User: The target is UPF0235 protein FHS83_001546, from Alphaproteobacteria.

Target sequence: MDETVTFHVRLTPKGGRDAVEGWETASDGSRHVKARVRAVPEDGKANAALVQLLAKTLGVPKSAIEIVAGATARLKRIEARGENLRARLEAL

Starting nanobody, numbered sequentially: QVQLVESGGGLVQAGGSLRLSCAASGRTPDIGAIGWFRQAPGKEREIVGAIDLIIDIEYYADSVRGRVTISRDYAQNTVYLQMNSLKPEDTAVYYCAADVNRRRILYRIASKYAYWGQGTQVTVSS

All structures and outcomes here are model predictions, so experiments might show otherwise.

Rate I57T, in the binder's CDR2: helps, hurts, or neutral?

Reply: It hurts predicted binding. Threonine is smaller and more polar than isoleucine, but neither this design nor the starting one docks reliably, so no contact explains the loss. The start remains the parent sequence.

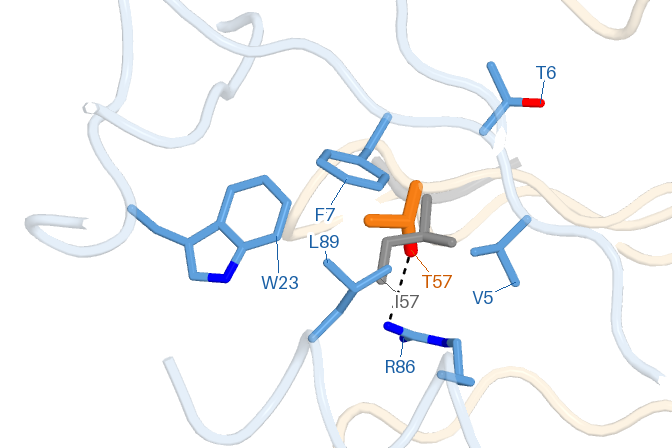
I57T near target Val5, Trp23 and Leu89, with the old side chain gray, the new one orange and target residues blue. Each close-up shows one of several predicted models, with close polar atoms joined by dashes; a bond that most other predictions lack is treated as absent in the text.

User: True or false: I57P/R108S, spanning CDR2 and CDR3, would boost affinity.

Reply: False; predicted affinity goes down. Proline restricts the backbone and serine removes a positive charge, but the binding mode stays uncertain, and neither can be singled out.

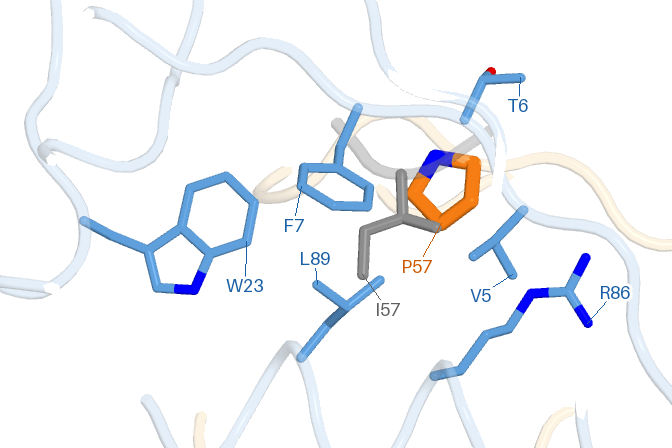
I57P near target Val5, Thr6 and Trp23.

User: Would I55N/I57T tighten or loosen the grip?

Reply: Loosen it, the predictions say. Two hydrophobic CDR2 side chains become polar, with no dependable structure to interpret. I57T also loses alone, so Asn55 need not be responsible.

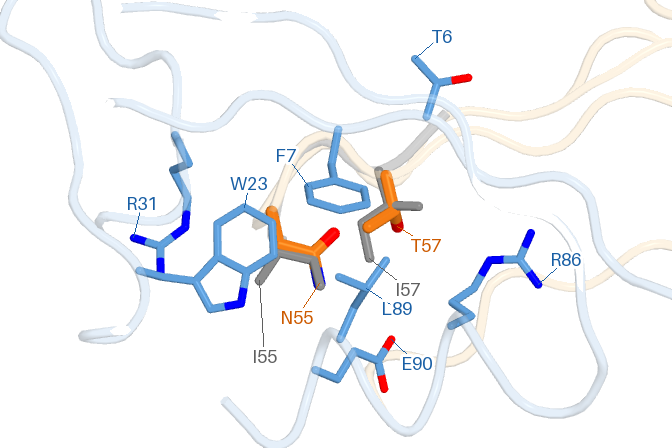
I55N/I57T near target Trp23, Leu89 and Glu90.

User: Characterise the effect of D56N, also in CDR2.

Reply: Unfavourable: modelled binding suffers. Asparagine keeps roughly the shape of aspartate without its charge. The charge may matter, though the placement is too uncertain to identify a partner.

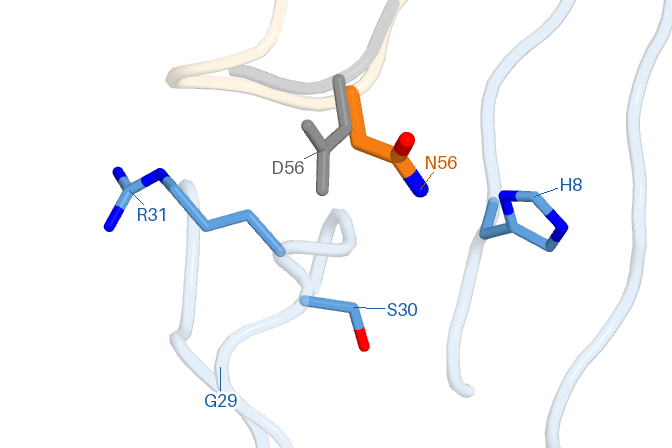
D56N near target His8, Ser30 and Arg31.

User: How does D56K rate: helpful, harmful, or neutral?

Reply: Harmful, as computed. Lysine reverses the charge and lengthens the side chain, and the nanobody still finds no convincing position on the target.

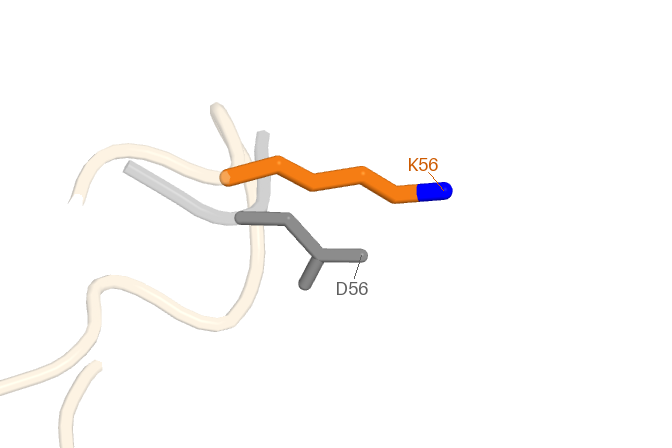
D56K, with the old binder overlaid on the new pose and no target residue close enough to draw.

User: True or false: Y107A, in CDR3, would raise affinity.

Reply: False; affinity is expected to fall. Alanine removes an aromatic ring and its hydroxyl, but the docking is too doubtful to show what they contribute.

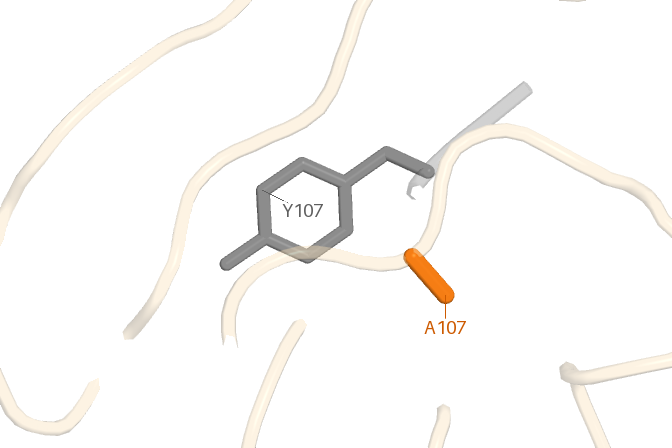
Y107A, with the old binder overlaid on the new pose and no target residue within drawing range.

User: Would D56R make the hold tighter or looser?

Reply: Looser, by prediction, again without a trustworthy pose. Asparagine, lysine and arginine all do worse than aspartate, which suggests that binder position 56 prefers a negative charge.

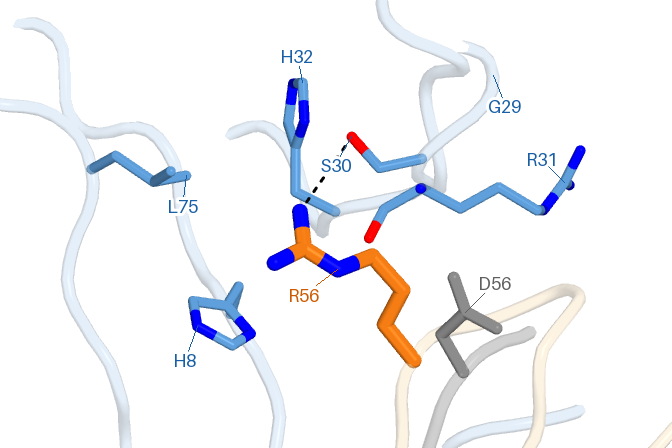
D56R near target His8, Arg31 and His32.

User: Characterise the effect of I54S/I57W in CDR2.

Reply: Unfavourable: predicted binding weakens. One isoleucine becomes small and polar, the other bulky and aromatic. The interface is unresolved, so the cause is unclear. The parent sequence is still the starting one.

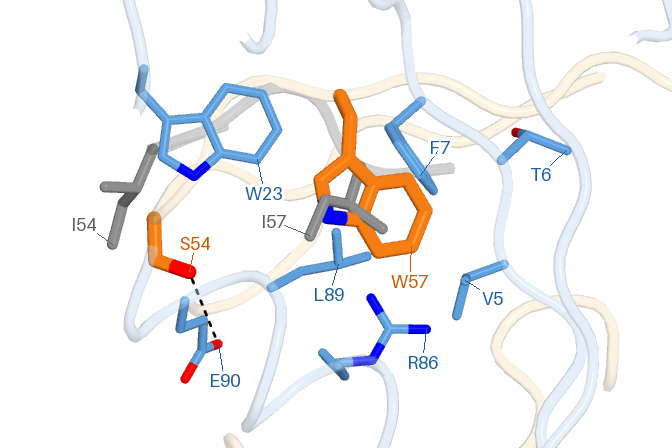
I54S/I57W near target Val5, Trp23 and Glu90.

User: Rate I55L: helps, hurts, or neutral?

Reply: It helps predicted binding greatly. The nanobody now docks in a well-defined way, with its Leu55 against the target's Trp23, on a strand, and Glu90, on a helix. Leucine is as hydrophobic as isoleucine but branches farther from the backbone, which plausibly fits this spot better. This design becomes the parent sequence.

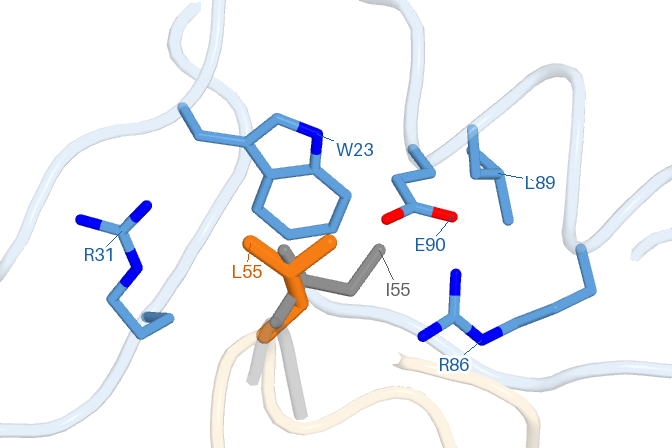
I55L near target Trp23, Arg31 and Glu90.

User: True or false: I57M/R108K would strengthen binding.

Reply: False; modelled affinity drops sharply. The binder's Ile57 nestles against target Val5, Trp23, Arg86 and Leu89, and methionine loses Val5. The binder's Arg108 forms a salt bridge with target Glu3, whereas lysine only grazes Met1.

Binder Tyr60 and Tyr107 gain hydrogen bonds to target Arg77 and Arg86 respectively, while binder Arg104 loses its backbone bond to Arg86. Poorer hydrophobic packing may contribute, but the two changes cannot be separated.

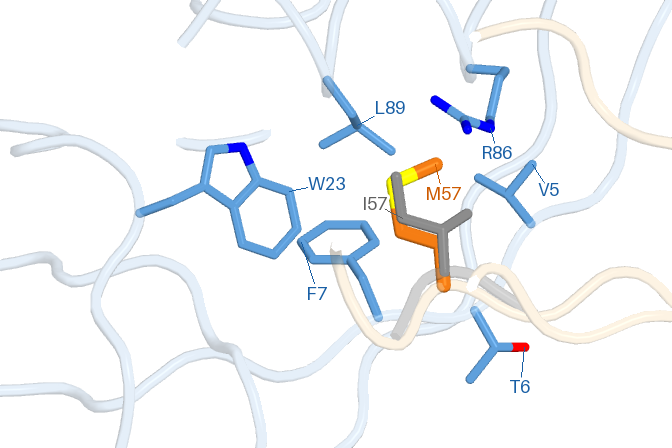
I57M near target Val5, Trp23, Arg86 and Leu89.

User: Would R104E, in CDR3, tighten or loosen the grip?

Reply: Tighten it, according to the predictions. The contacts do not explain why. The binder's Arg104 makes a backbone hydrogen bond to target Arg86 and rests on Glu90, while glutamate has no lasting partner. The salt bridge from binder Arg108 to target Glu3 also disappears, so it seems dispensable. R104E joins I55L in the parent sequence.

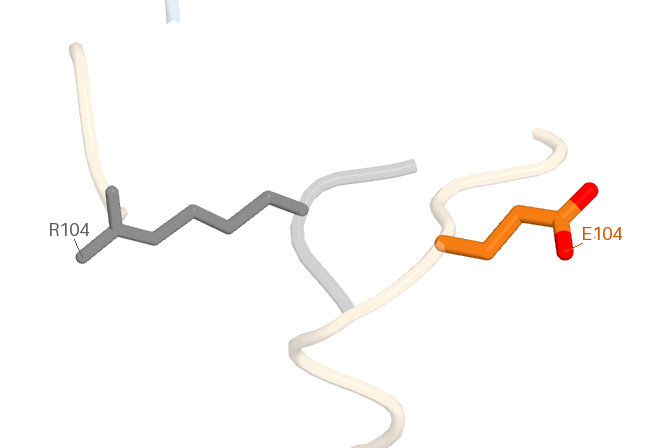
R104E, with the old binder overlaid on the new pose and no target residue near enough to draw.

User: Characterise the effect of L53W/A110I, in CDR2 and CDR3.

Reply: Favourable: computed binding improves. Neither position touches the target consistently, before or after. The larger side chains might steady the binder's loops, but that is conjecture, and neither is tested alone. Both enter the parent sequence.

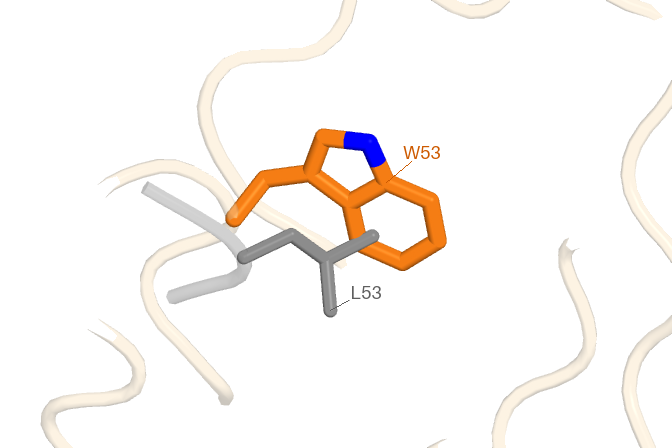
L53W, with no target residue close enough to draw.

User: Does I54R/D99N help, hurt, or make no difference?

Reply: It makes little predicted difference. The binder's position 54 keeps its backbone hydrogen bond to target Arg31, a bond that needs no particular side chain. Position 99, in CDR3, has no stable target contact as either aspartate or asparagine. Neither change is kept.

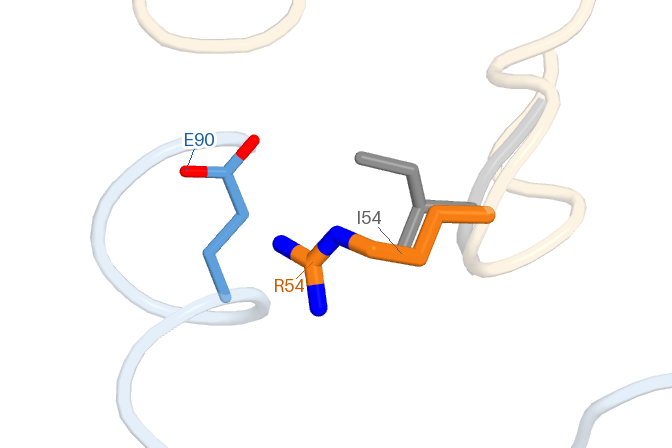
I54R near target Glu90.

User: True or false: I54R alone would boost affinity.

Reply: False; predicted affinity stays about level. The backbone bond to target Arg31 persists, and here the arginine adds a salt bridge to target Glu90. It also approaches the target's positively charged Arg86, so attraction and repulsion may cancel. The parent sequence keeps Ile54.

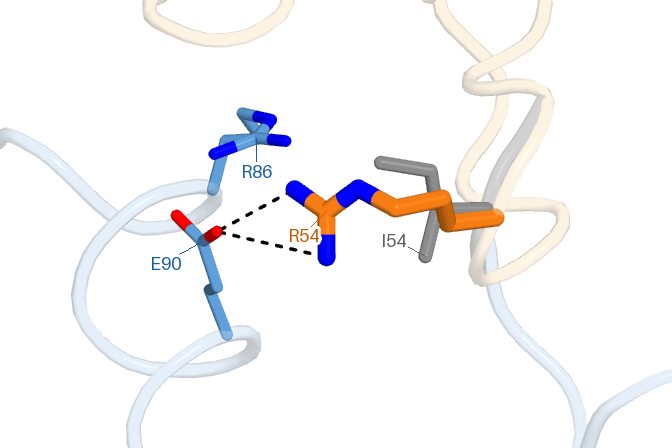
I54R near target Arg86 and Glu90.

User: Would L55M tighten or loosen the hold?

Reply: It is expected to loosen it. Methionine still lies against target Trp23 but loses leucine's contact with Glu90. The binder's Ile54 also loses its backbone bond to target Arg31, although binder Tyr60 gains a hydrogen bond to target Arg77. Since isoleucine also does worse than leucine, shape seems to matter beyond hydrophobicity. Leu55 stays.

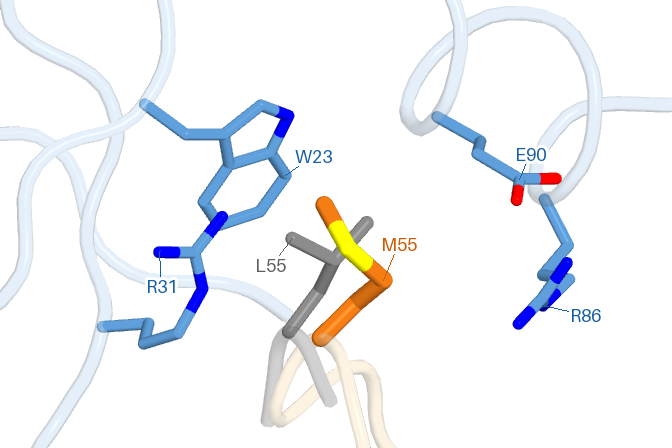
L55M near target Trp23, Arg31 and Glu90.

User: Characterise the effect of E58D, in CDR2.

Reply: Strongly unfavourable: modelled binding suffers badly. The binder's Glu58 makes a backbone-to-backbone hydrogen bond with target Thr6, packs against that residue, and forms a salt bridge with target Arg77. Aspartate keeps the bond and the bridge but loses the packing. Glutamate's extra carbon probably lets it lie across Thr6 while reaching Arg77 comfortably, so it is retained.

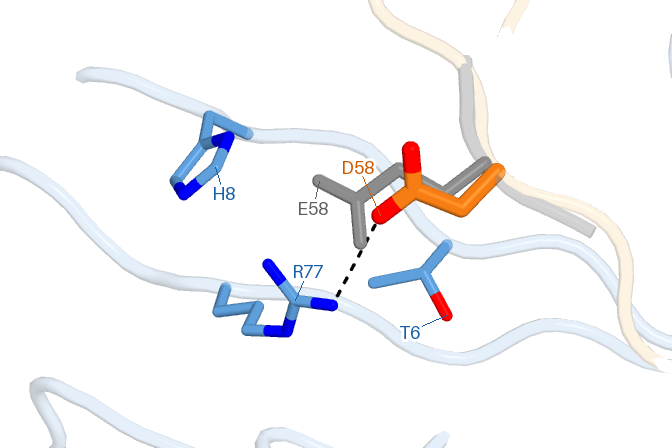
E58D near target Thr6, His8 and Arg77.

User: Rate I57G/E58R: helps, hurts, or neutral?

Reply: It hurts predicted binding severely, and the nanobody no longer has a reliable pose. Glycine removes the side chain that contacts target Val5, Trp23 and Leu89, while arginine puts a positive charge where glutamate pairs with target Arg77. Either could disrupt the interface, and both are discarded.

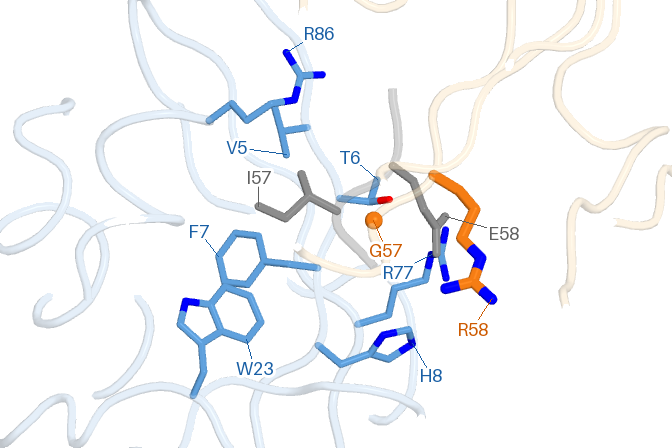
I57G/E58R near target Val5, Thr6, Trp23 and Arg77.

User: True or false: L55M/Y107R would improve affinity.

Reply: False; computed affinity falls steeply. The binder's Met55 again keeps target Trp23 and loses Glu90. The binder's Tyr107 hydrogen-bonds to target Glu3 and leans on Arg86, whereas arginine loses both contacts and brings a like charge near Arg86. L55M alone costs less, which suggests that Y107R adds to the damage.

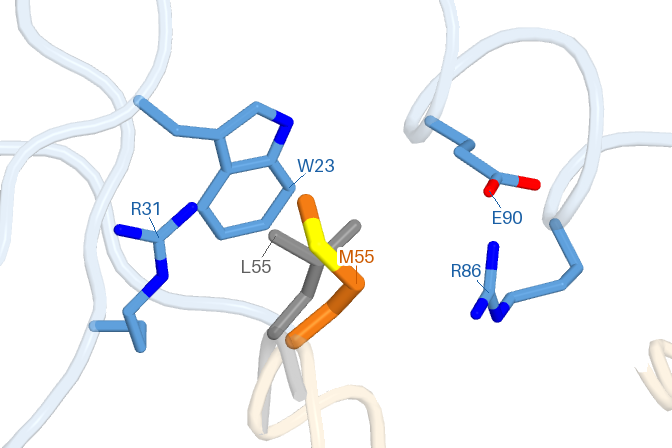
L55M near target Trp23, Arg86 and Glu90.

User: Which design is best overall, and what does this target want from a binder?

Reply: The best carries L53W/I55L/R104E/A110I. It is predicted to bind far better than the start, with a confidently modelled interface.

Final sequence: QVQLVESGGGLVQAGGSLRLSCAASGRTPDIGAIGWFRQAPGKEREIVGAIDWILDIEYYADSVRGRVTISRDYAQNTVYLQMNSLKPEDTAVYYCAADVNRREILYRIISKYAYWGQGTQVTVSS

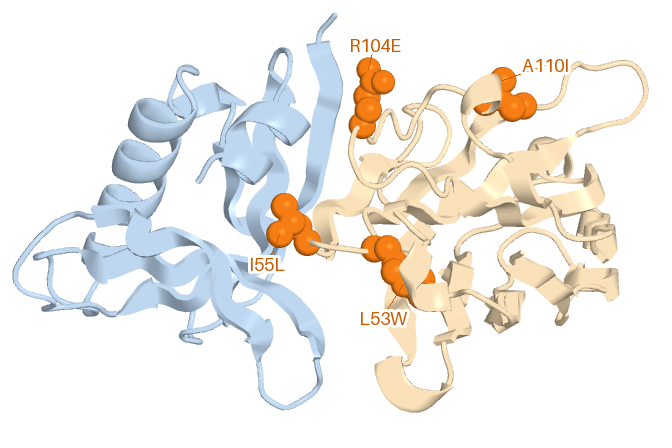
The final complex, with the target pale blue, the binder pale orange and side chains that differ from the start as orange spheres.

The predictions favour an interface centred on CDR2, with hydrophobic side chains of particular shapes: leucine at binder position 55 against target Trp23 and Glu90, and isoleucine at 57 against target Val5, Trp23 and Leu89. Every design that replaces Ile57 does worse, although only threonine is tried alone.

Around these, they favour acidic residues facing the target's arginines. Binder Glu58 pairs with Arg77 and lies along Thr6, binder Asp56 packs against Arg31 and bonds to its backbone, and binder Asp52, never varied, forms a salt bridge with Arg86. Position 54 bonds through its backbone and accepts isoleucine or arginine.

In CDR3, binder Tyr107 links target Glu3 and Arg86. Binder Ile105 also rests on Arg86, binder Arg108 on Met1, and framework Tyr74 on target Gly29 and Ser30. Glu104 and the Trp53/Ile110 pair are favoured without steady target contacts.

The predictions argue against isoleucine or methionine at binder position 55, removing the negative charge at 56, shortening the acid at 58, and replacing the tyrosine at 107.